Biochemist: The target is adenine deaminase. What is the site like?

Structural biologist: It combines an aspartate-rich pocket with hydrophobic helix surfaces and charged loops. All structures and binding changes here come from a computational model assessing predicted interfaces, not from measurement.

Biochemist: The target sequence is: MREFVMGLPKAELHVHVEGTIEPATAFALAARNGVRLPWATPDELAAAHDFADLQSFLDVYYAVMAVLCTPADFADVADAYLARAAAQGVRHVEMFFDPQAHVARGLPIETVIDGLYAATSTARERHGLTAGLILCMMRDRPVDDAAATLAAALPHVDKLVGVGLDSAEVGYPPGLFAQVFADARAAGLHVVAHAGEEGPAEYVWEAIRTLHVERVDHGLRSLEDPALVAHLVGTGLPLTVCPFSTVRLRGCDTLADHPVARMLRVGLNVSVHSDDPAYFGGYVGDNLDAVRETLGLTVAELQTLAANSFRSSFLPADAVQAHLRGLDEYVSARAQYSEG

The starting 94-residue minibinder is: MSERERLEEEFFELLRKVASWHSLRDLALEYIIIRQKGEERGLSPEEIYFEFLLSLMDKYPEEFREFRRRFTDEELFELFKEFSRRFMREVFGR

This is the structural model for those sequences.
């Protein structure tokens, strides 16, 4: 069953590139850039991901980010992730990145964008998948900082698919960013936002009404508001859930408590993603297989989740339909998994 | 439990609640920003970590106002170290 899930054609629409950096990649980049890491081997860094306290986690994350110096470094990080995604049946990726943190380290924004774009623009040839970039704003930084970030990104708009909103939710309602998101839409960018992860269902409404989002990232707390659920079902507005992330961050106590099966069965356009896979113990296929086993998802329900991921993407309609046909063919050729 | 111990537990519960509103990635990205600035200023690793946790509190100034008045910087620093262990134990099951 795991083999079936890993091969199931899917799109990944909720992944943060900064959360994909594996120890082997960090060491290869450190060697290239002459950066000394505090660990002697990739296995030692992997062991350090067994964090004893918050400071040790932050120090690991900082040390890993410090190896990213040039466009080639960002290209290599994204390319390594795309290879792993392809091995788990991913056919299309729309990945998040947070330029504000890299610019604060002194990197020009074009270093980040051009590097990531070099990987996404060659993903078909290298990995057999298509990929796009969503520039996220850290919502708990000043709105003027987000406005300046968007302005700096506009010369590179042809390398981006959209703009998103992430970071701390509670106390930072989506409406604070209404003008930034209006400017992003005017530049031709799709817009998405994290909402309803820790913040209330009202923040999901606000993302819809004031930012005009085309997807809600997470959105689990929508379930607290029956009128919101009815609206989301009626419009088909996508929700991208990340089960391992939600359990790790205490959005639910255990994977058995995760509402993805309920969300699917009430008619929400929900799909499963990995968020920060290097830190939460698994990539998109691992997330999907774990919820399948724990929540008892059928092959038909798995197929619906995979189809939702393609329908929720920003691919042209003909590309979406081609992926849906490929998904149907994959499942039909493997009728033994449908409970023989 | 003493009045000071109750106050410290209230502080931990508030800080835990506030920190849980952030993903570990979000905390890490903010830490990168603060550490870069702190290193430019010649701050020690301990001073950088203290500034990071202060910055987290400063995002929620109404919630932390009484605690900022009641604890010295030295007391906050020690409470932050204990918080770091408690928070990660909850997140990673340690």
């Amino acid at each position: 069953m795991r083999e079936f899930v890993m091969g199931l054609p899917k799109a990944e629409l909720h992944v943060h590139v900064e959360g994909t950096i594996e120890p082997a990649t960090a060491f290869a980049l450190a060697a290239r850039n002459g950066v000394r890491l505090p660990w002697a081997t990739p296995d030692e860094l992997a062991a350090a991901h067994d964090f004893a306290d918050l400071q040790s986690f932050l120090d690991v994350y900082y040390a890993v980010m410090a190896v990213l110096c040039t466009p080639a470094d960002f290209a290599d990080v994204a390319d390594a992730y795309l290879a792993r995604a392809a091995a788990q049946g991913v056919r299309h990726v729309e990945m998040f990145f947070d330029p504000q943190a890299h610019v604060a380290r002194g990197l020009p924004i074009e270093t980040v964008i051009d590097g990531l774009y070099a990987a996404t623009s060659t993903a078909r040839e290298r990995h057999g998948l298509t990929a796009g970039l969503i520039l996220c704003m850290m919502r708990d930084r000043p709105v003027d900082d987000a406005a300046a970030t968007l302005a700096a990104a506009l010369p590179h708009v042809d390398k981006l698919v959209g703009v998103g909103l992430d970071s701390a939710e509670v106390g930072y309602p989506p409406g604070l960013f209404a003008q930034v998101f209006a400017d992003a839409r005017a530049a031709g960018l799709h817009v998405v936002a994290h909402a309803g992860e820790e913040g209330p269902a009202e923040y999901v409404w606000e993302a819809i009404r004031t930012l005009h989002v085309e997807r809600v990232d997470h959105g689990l707390r929508s379930l607290e508001d029956p009128a919101l659920v009815a609206h989301l079902v009626g419009t088909g507005l996508p929700l991208t859930v990340c089960p391992f992330s939600t359990v790790r961050l205490r959005g639910c106590d255990t994977l058995a408590d995760h509402p993805v099966a309920r969300m699917l069965r009430v008619g929400l356009n929900v799909s499963v993603h990995s968020d920060d896979p290097a830190y939460f113990g698994g990539y998109v296929g691992d997330n999907l297989d774990a919820v399948r086993e724990t929540l008892g998802l059928t092959v038909a329900e798995l197929q619906t989740l995979a189809a939702n991921s393609f329908r929720s993407s920003f691919l042209p309609a003909d590309a979406v339909q081609a992926h849906l046909r490929g998904l149907d063919e994959y499942v039909s050729a493997r009728a033994q998994y449908s409970e023989g | 439990m003493s009045e000071r111990e109750r106050l410290e537990e209230e502080f931990f519960e508030l800080l835990r609640k506030v920190a849980s509103w952030h993903s570990l990635r979000d905390l890490a990205l903010e830490y990168i920003i603060i550490r870069q600035k702190g290193e430019e200023r010649g701050l020690s690793p301990e001073e950088i970590y203290f500034e990071f946790l202060l910055s987290l509190m400063d995002k929620y100034p109404e919630e932390f106002r009484e605690f900022r008045r009641r604890f010295t910087d030295e007391e906050l620093f020690e409470l932050f170290k204990e918080f770091s262990r408690r928070f990660m134990r909850e997140v990673f099951g340690r």

Each round edits the running best binder. What happens with R25->T and R35->W?

Structural biologist: R25 touches target H16 and salt-bridges to D98, D166 and D276; R35 pairs with target D59. Computed binding goes down sharply. No reliable pose emerges, plausibly because neither replacement can complement those acids.

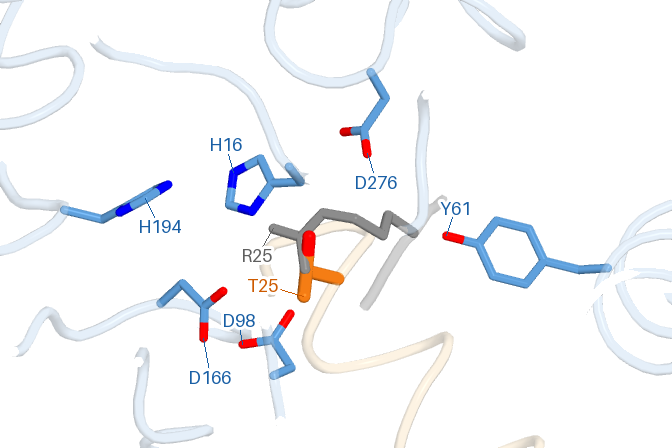
R25->T overlaid on the earlier pose near target D98, D166 and D276, with the old side chain gray, the new orange and target residues blue. Throughout, dashed lines are the polar contacts of just the one model drawn; only those that persist from model to model count as bonds in the text.

Biochemist: What about I33->M with R94->H?

Structural biologist: I33 lies against target A101, A104, M138 and R141, while R94 salt-bridges to target D50. The variant is predicted to bind worse. M33 keeps the same neighbors and H94 hydrogen-bonds to D50, so losing the charge pair may be the cost.

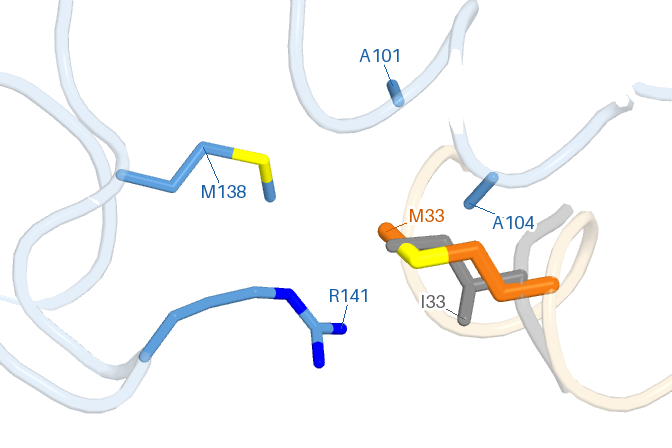
I33->M beside target A101, A104, M138 and R141.

Biochemist: And F52->L with F87->Y?

Structural biologist: F52 rests on target L58; F87 has no steady partner. The calculation favors this pair, making it the running best. L52 only grazes target L54 and L58, and Y87 stays unengaged. However, binder L27 now reaches L54 and binder V91 meets target R248, suggesting indirect repacking.

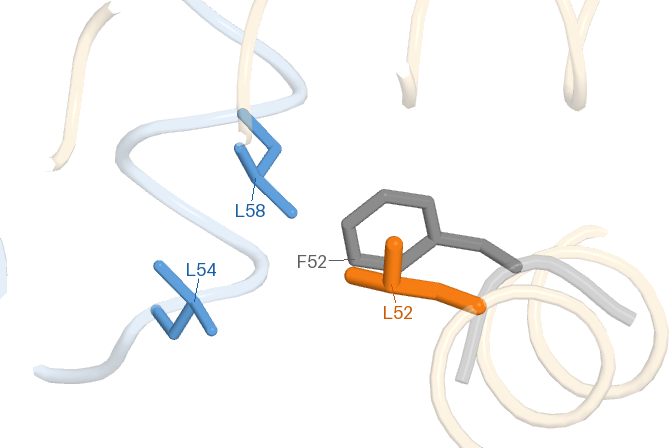
F52->L near target L54 and L58.

Biochemist: How do I32->M and Y60->F fare?

Structural biologist: I32 nestles among target Y61, Y62, M65, A101 and R105; Y60 hydrogen-bonds to target V170's backbone. The edits are predicted to impair binding. M32 retains only Y62 and R105, and F60 lacks the bonding hydroxyl. Either loss could matter.

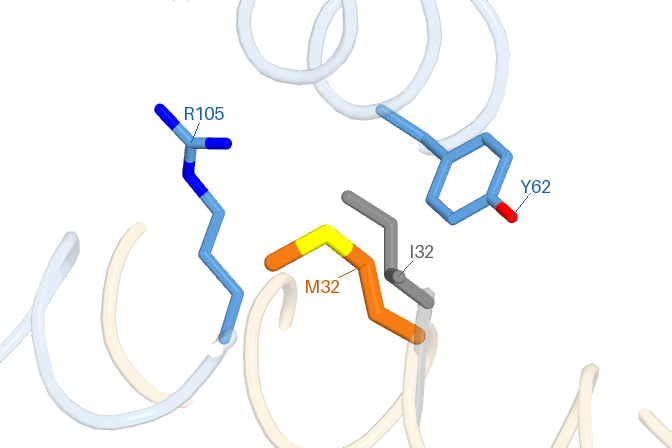
I32->M near target Y62 and R105, with the old binder overlaid on the new pose.

Biochemist: What do D26->Q and F92->D do?

Structural biologist: D26 hydrogen-bonds to target S167's backbone, and F92 leans on target F51 and R248. Computed binding goes down. Q26 preserves the bond, whereas D92 gives up the aromatic packing and approaches target D50, probably adding repulsion.

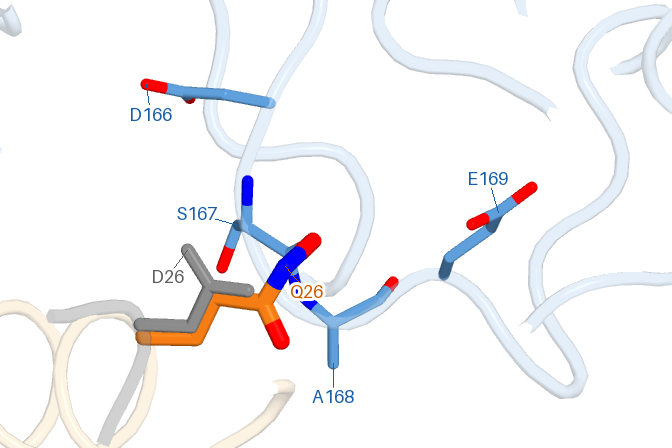
D26->Q beside target D166, S167, A168 and E169.

Biochemist: And H22->Y with L29->F?

Structural biologist: H22 touches target A168; L29 contacts target D98 and M138. This design is predicted to bind better and becomes the running best. Y22 adds a hydrogen bond to target D140, while F29 also reaches target E18 and A101, perhaps filling the pocket more fully.

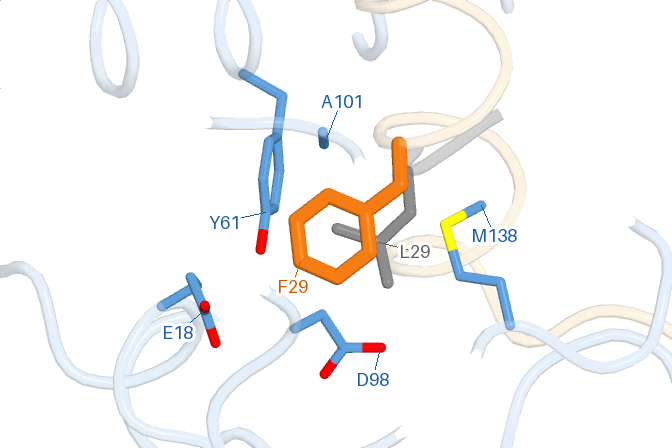
L29->F among target E18, D98, A101 and M138.

Biochemist: What comes of K17->R and Y49->F?

Structural biologist: K17 makes no lasting contact, and Y49 sits against target Q55. Computed binding goes up, so both carry forward. R17 remains unengaged, while F49 adds target L54, a nonpolar neighbor that may suit a ring without a hydroxyl.

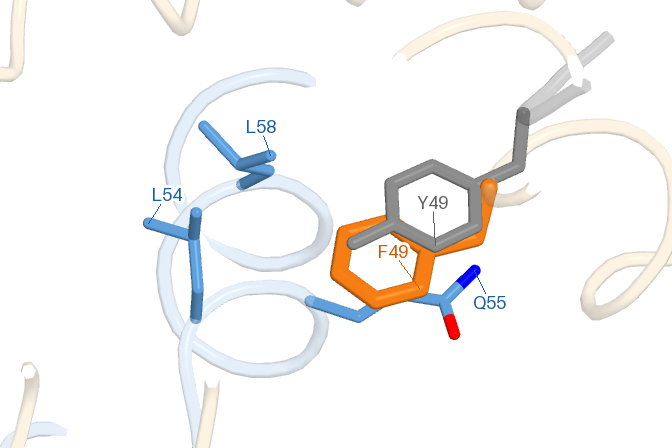
Y49->F near target L54, Q55 and L58.

Biochemist: How about D26->L with Q36->S?

Structural biologist: D26 bonds to target S167's backbone, close to the acids D98 and D166; Q36 lies along target R105. The pair is disfavored by the calculation. L26 contacts target M138, D166 and S167, while S36 hardly reaches R105. Lost hydrogen bonding and packing may outweigh the relief from repulsion.

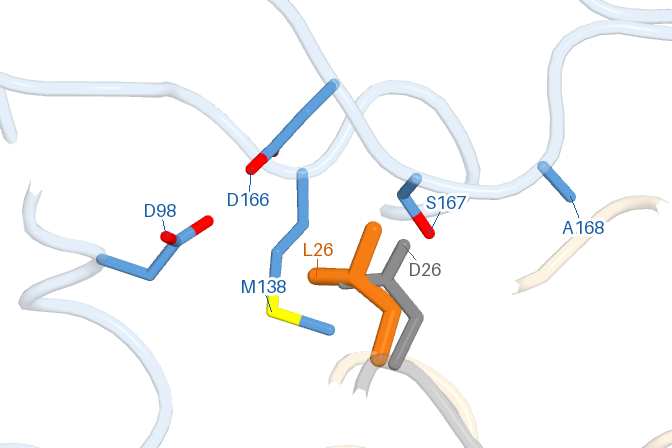
D26->L among target D98, M138, D166 and S167.

Biochemist: And R25->H with I32->F?

Structural biologist: R25 bridges the target's pocket aspartates; I32 contacts target Y62, M65 and R105. The variant is predicted to bind far more weakly. F32 keeps those neighbors, and H25 hydrogen-bonds to target D276, but the salt bridges vanish. Shorter, mostly neutral histidine seems a poor substitute for arginine.

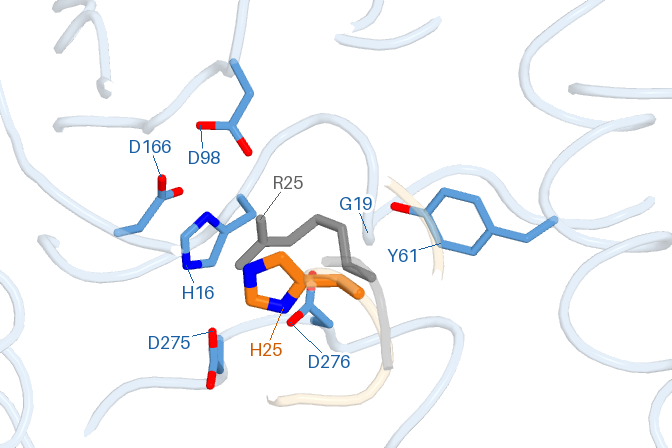
R25->H near target H16, D98, D166 and D276.

Biochemist: What happens with Y87->M and G93->E?

Structural biologist: Y87 just brushes target L249, and G93 has no steady partner. Computed binding drops steeply. M87 meets target L54, E93 engages nothing, and binder R25 trades target D98 for D275. These contacts do not readily explain so large a loss.

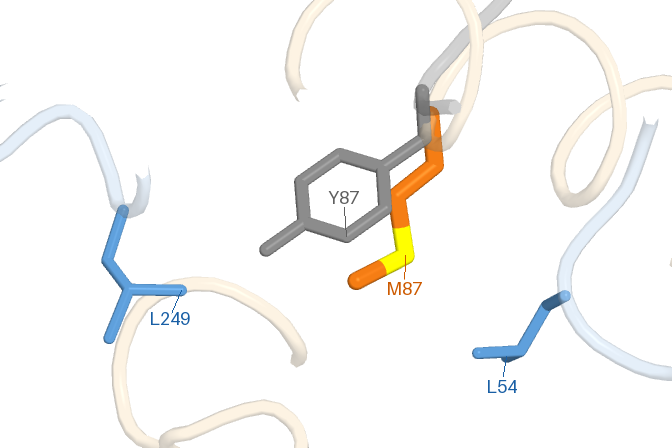
Y87->M near target L54 and L249.

Biochemist: What about L27->F and F49->D?

Structural biologist: L27 grazes target L58, while F49 covers target L54 and Q55. The calculation strongly disfavors the pair. F27 reaches L54, but D49 leaves it and hydrogen-bonds to Q55. Placing a charge beside this hydrophobic patch is probably costly.

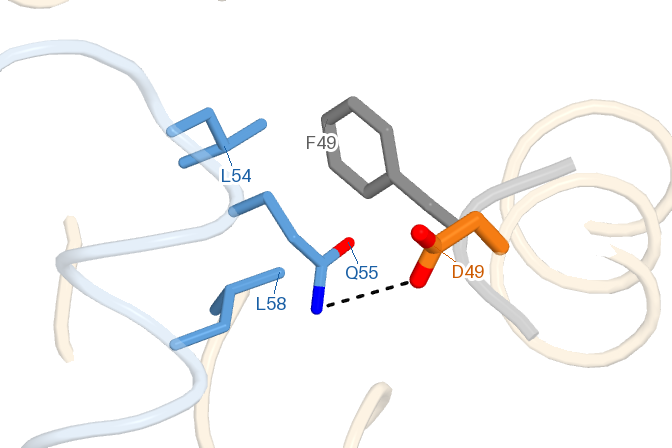
F49->D beside target L54, Q55 and L58.

Biochemist: And K59->E with R85->E?

Structural biologist: K59 salt-bridges to target D140; R85 lightly touches target A52 and D53. This design is predicted to bind much worse. The pose shifts, with E59 bonding to target Y172 instead and E85 skimming D53. Added negative charge likely suits these acidic surroundings poorly.

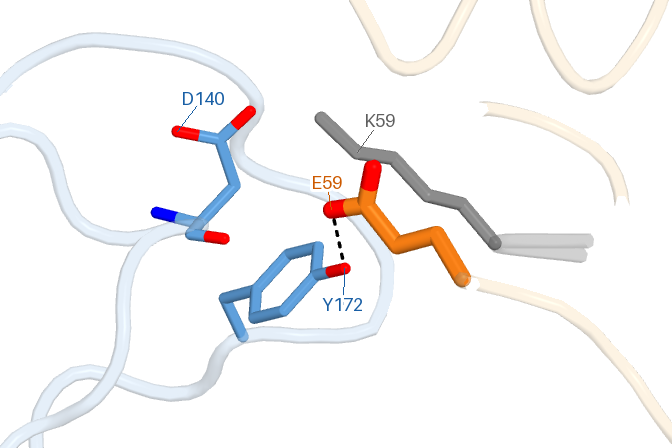
K59->E near target D140 and Y172.

Biochemist: How do L24->K and S84->N fare?

Structural biologist: L24 rests on target F57, and S84 hydrogen-bonds to target L54's backbone. The edits are predicted to impair binding severely, leaving no dependable pose. Burying lysine or crowding the close backbone approach could be responsible.

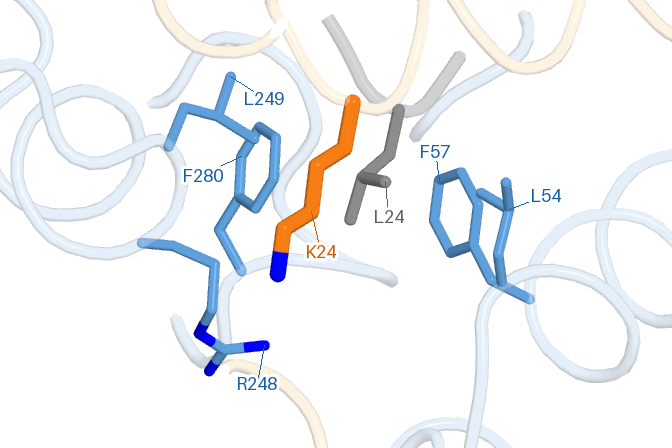
L24->K near target L54, F57, L249 and F280.

Biochemist: What do Y22->H and M88->I do?

Structural biologist: Y22 touches target A168; M88 lies among target F51, D53, L54 and F57. Computed binding is essentially unchanged, and the running best stays. H22 keeps A168 and I88 loses only F57, suggesting some tolerance, although opposing effects could cancel.

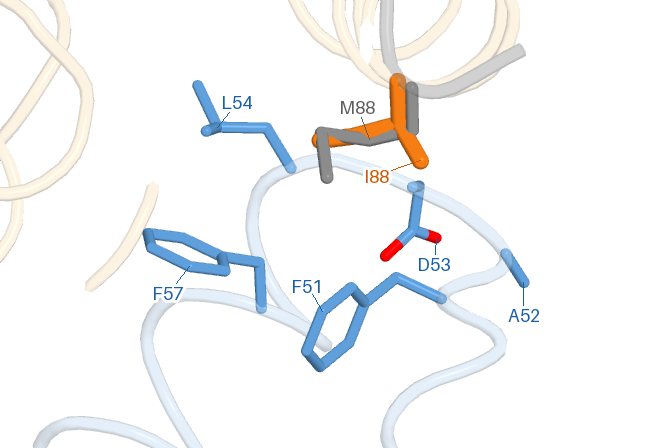
M88->I among target F51, D53, L54 and F57.

Biochemist: And Y31->H with E39->K?

Structural biologist: Y31 hydrogen-bonds to target Q55 and D59 and lies against L58 and Y62; E39 bonds to Y62. Computed binding goes down markedly. In a shifted pose, H31 retains only L58 and K39 disengages, so that network probably helps position the helix.

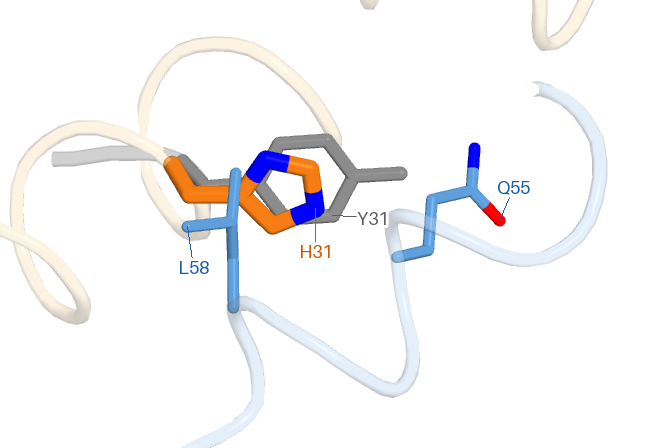
Y31->H near target Q55 and L58, with the old binder overlaid on the new pose.

Biochemist: What comes of W21->R and D26->S?

Structural biologist: W21 contacts target V170 and E198 and shares a backbone hydrogen bond with E169. D26 bonds to target S167 near D98 and D166. The pair is predicted to improve binding and is kept. R21 meets target Y172, bonding through its own backbone, S26 hydrogen-bonds to target D140, and binder S23 takes up S167. Serine may relieve repulsion while staying small and polar, unlike glutamine or leucine, but none of these edits appears alone.

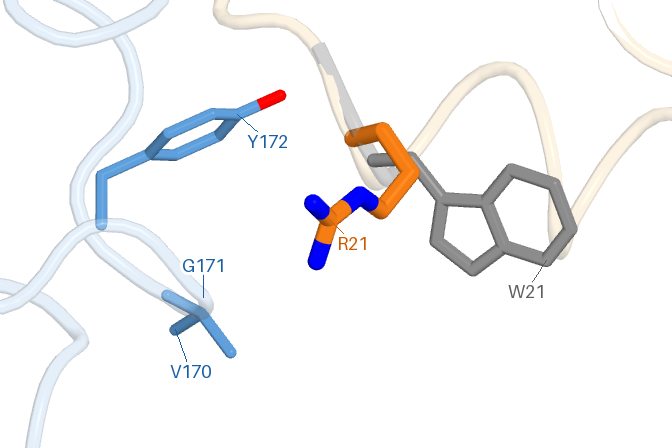
W21->R near target V170, G171 and Y172, with the old binder overlaid on the new pose.

Biochemist: Which design is best overall?

Structural biologist: The one carrying K17->R, W21->R, H22->Y, D26->S, L29->F, Y49->F, F52->L and F87->Y. It is predicted to bind far better than the start, with a confidently modelled interface. Its sequence is: MSERERLEEEFFELLRRVASRYSLRSLAFEYIIIRQKGEERGLSPEEIFFELLLSLMDKYPEEFREFRRRFTDEELFELFKEFSRRYMREVFGR

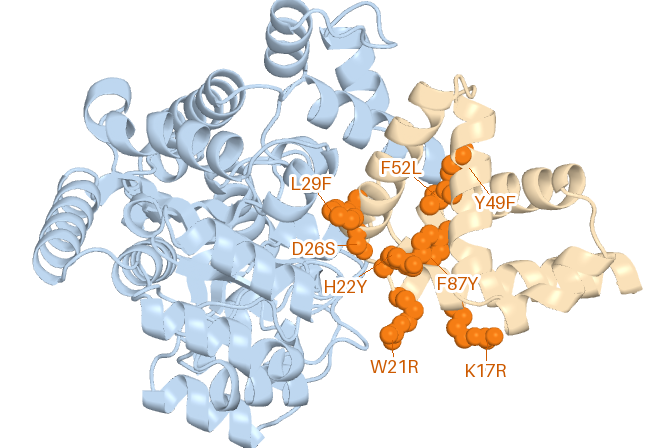
The final complex, with the target pale blue, the binder pale orange and side chains differing from the start as orange spheres.

Biochemist: What does this target want from a binder?

Structural biologist: Paired edits make individual preferences tentative, but the predictions favor a central helix with arginine at 25 for the target's aspartates and a small, neutral polar residue at 26. Around these, they favor leucine at 24, phenylalanine at 29 and isoleucine at 32 for packing, with binder Y31, R35 and E39 engaging target D59 and Y62.

Along the target's surface from F51 to L58, they favor binder F49, a small S84, an aliphatic side chain at 88 and aromatic F92. They disfavor designs that replace binder R25, break the hydrogen bonds at 31 and 39, put lysine at 24, or add acids at 49, 59, 85, 92 or 93.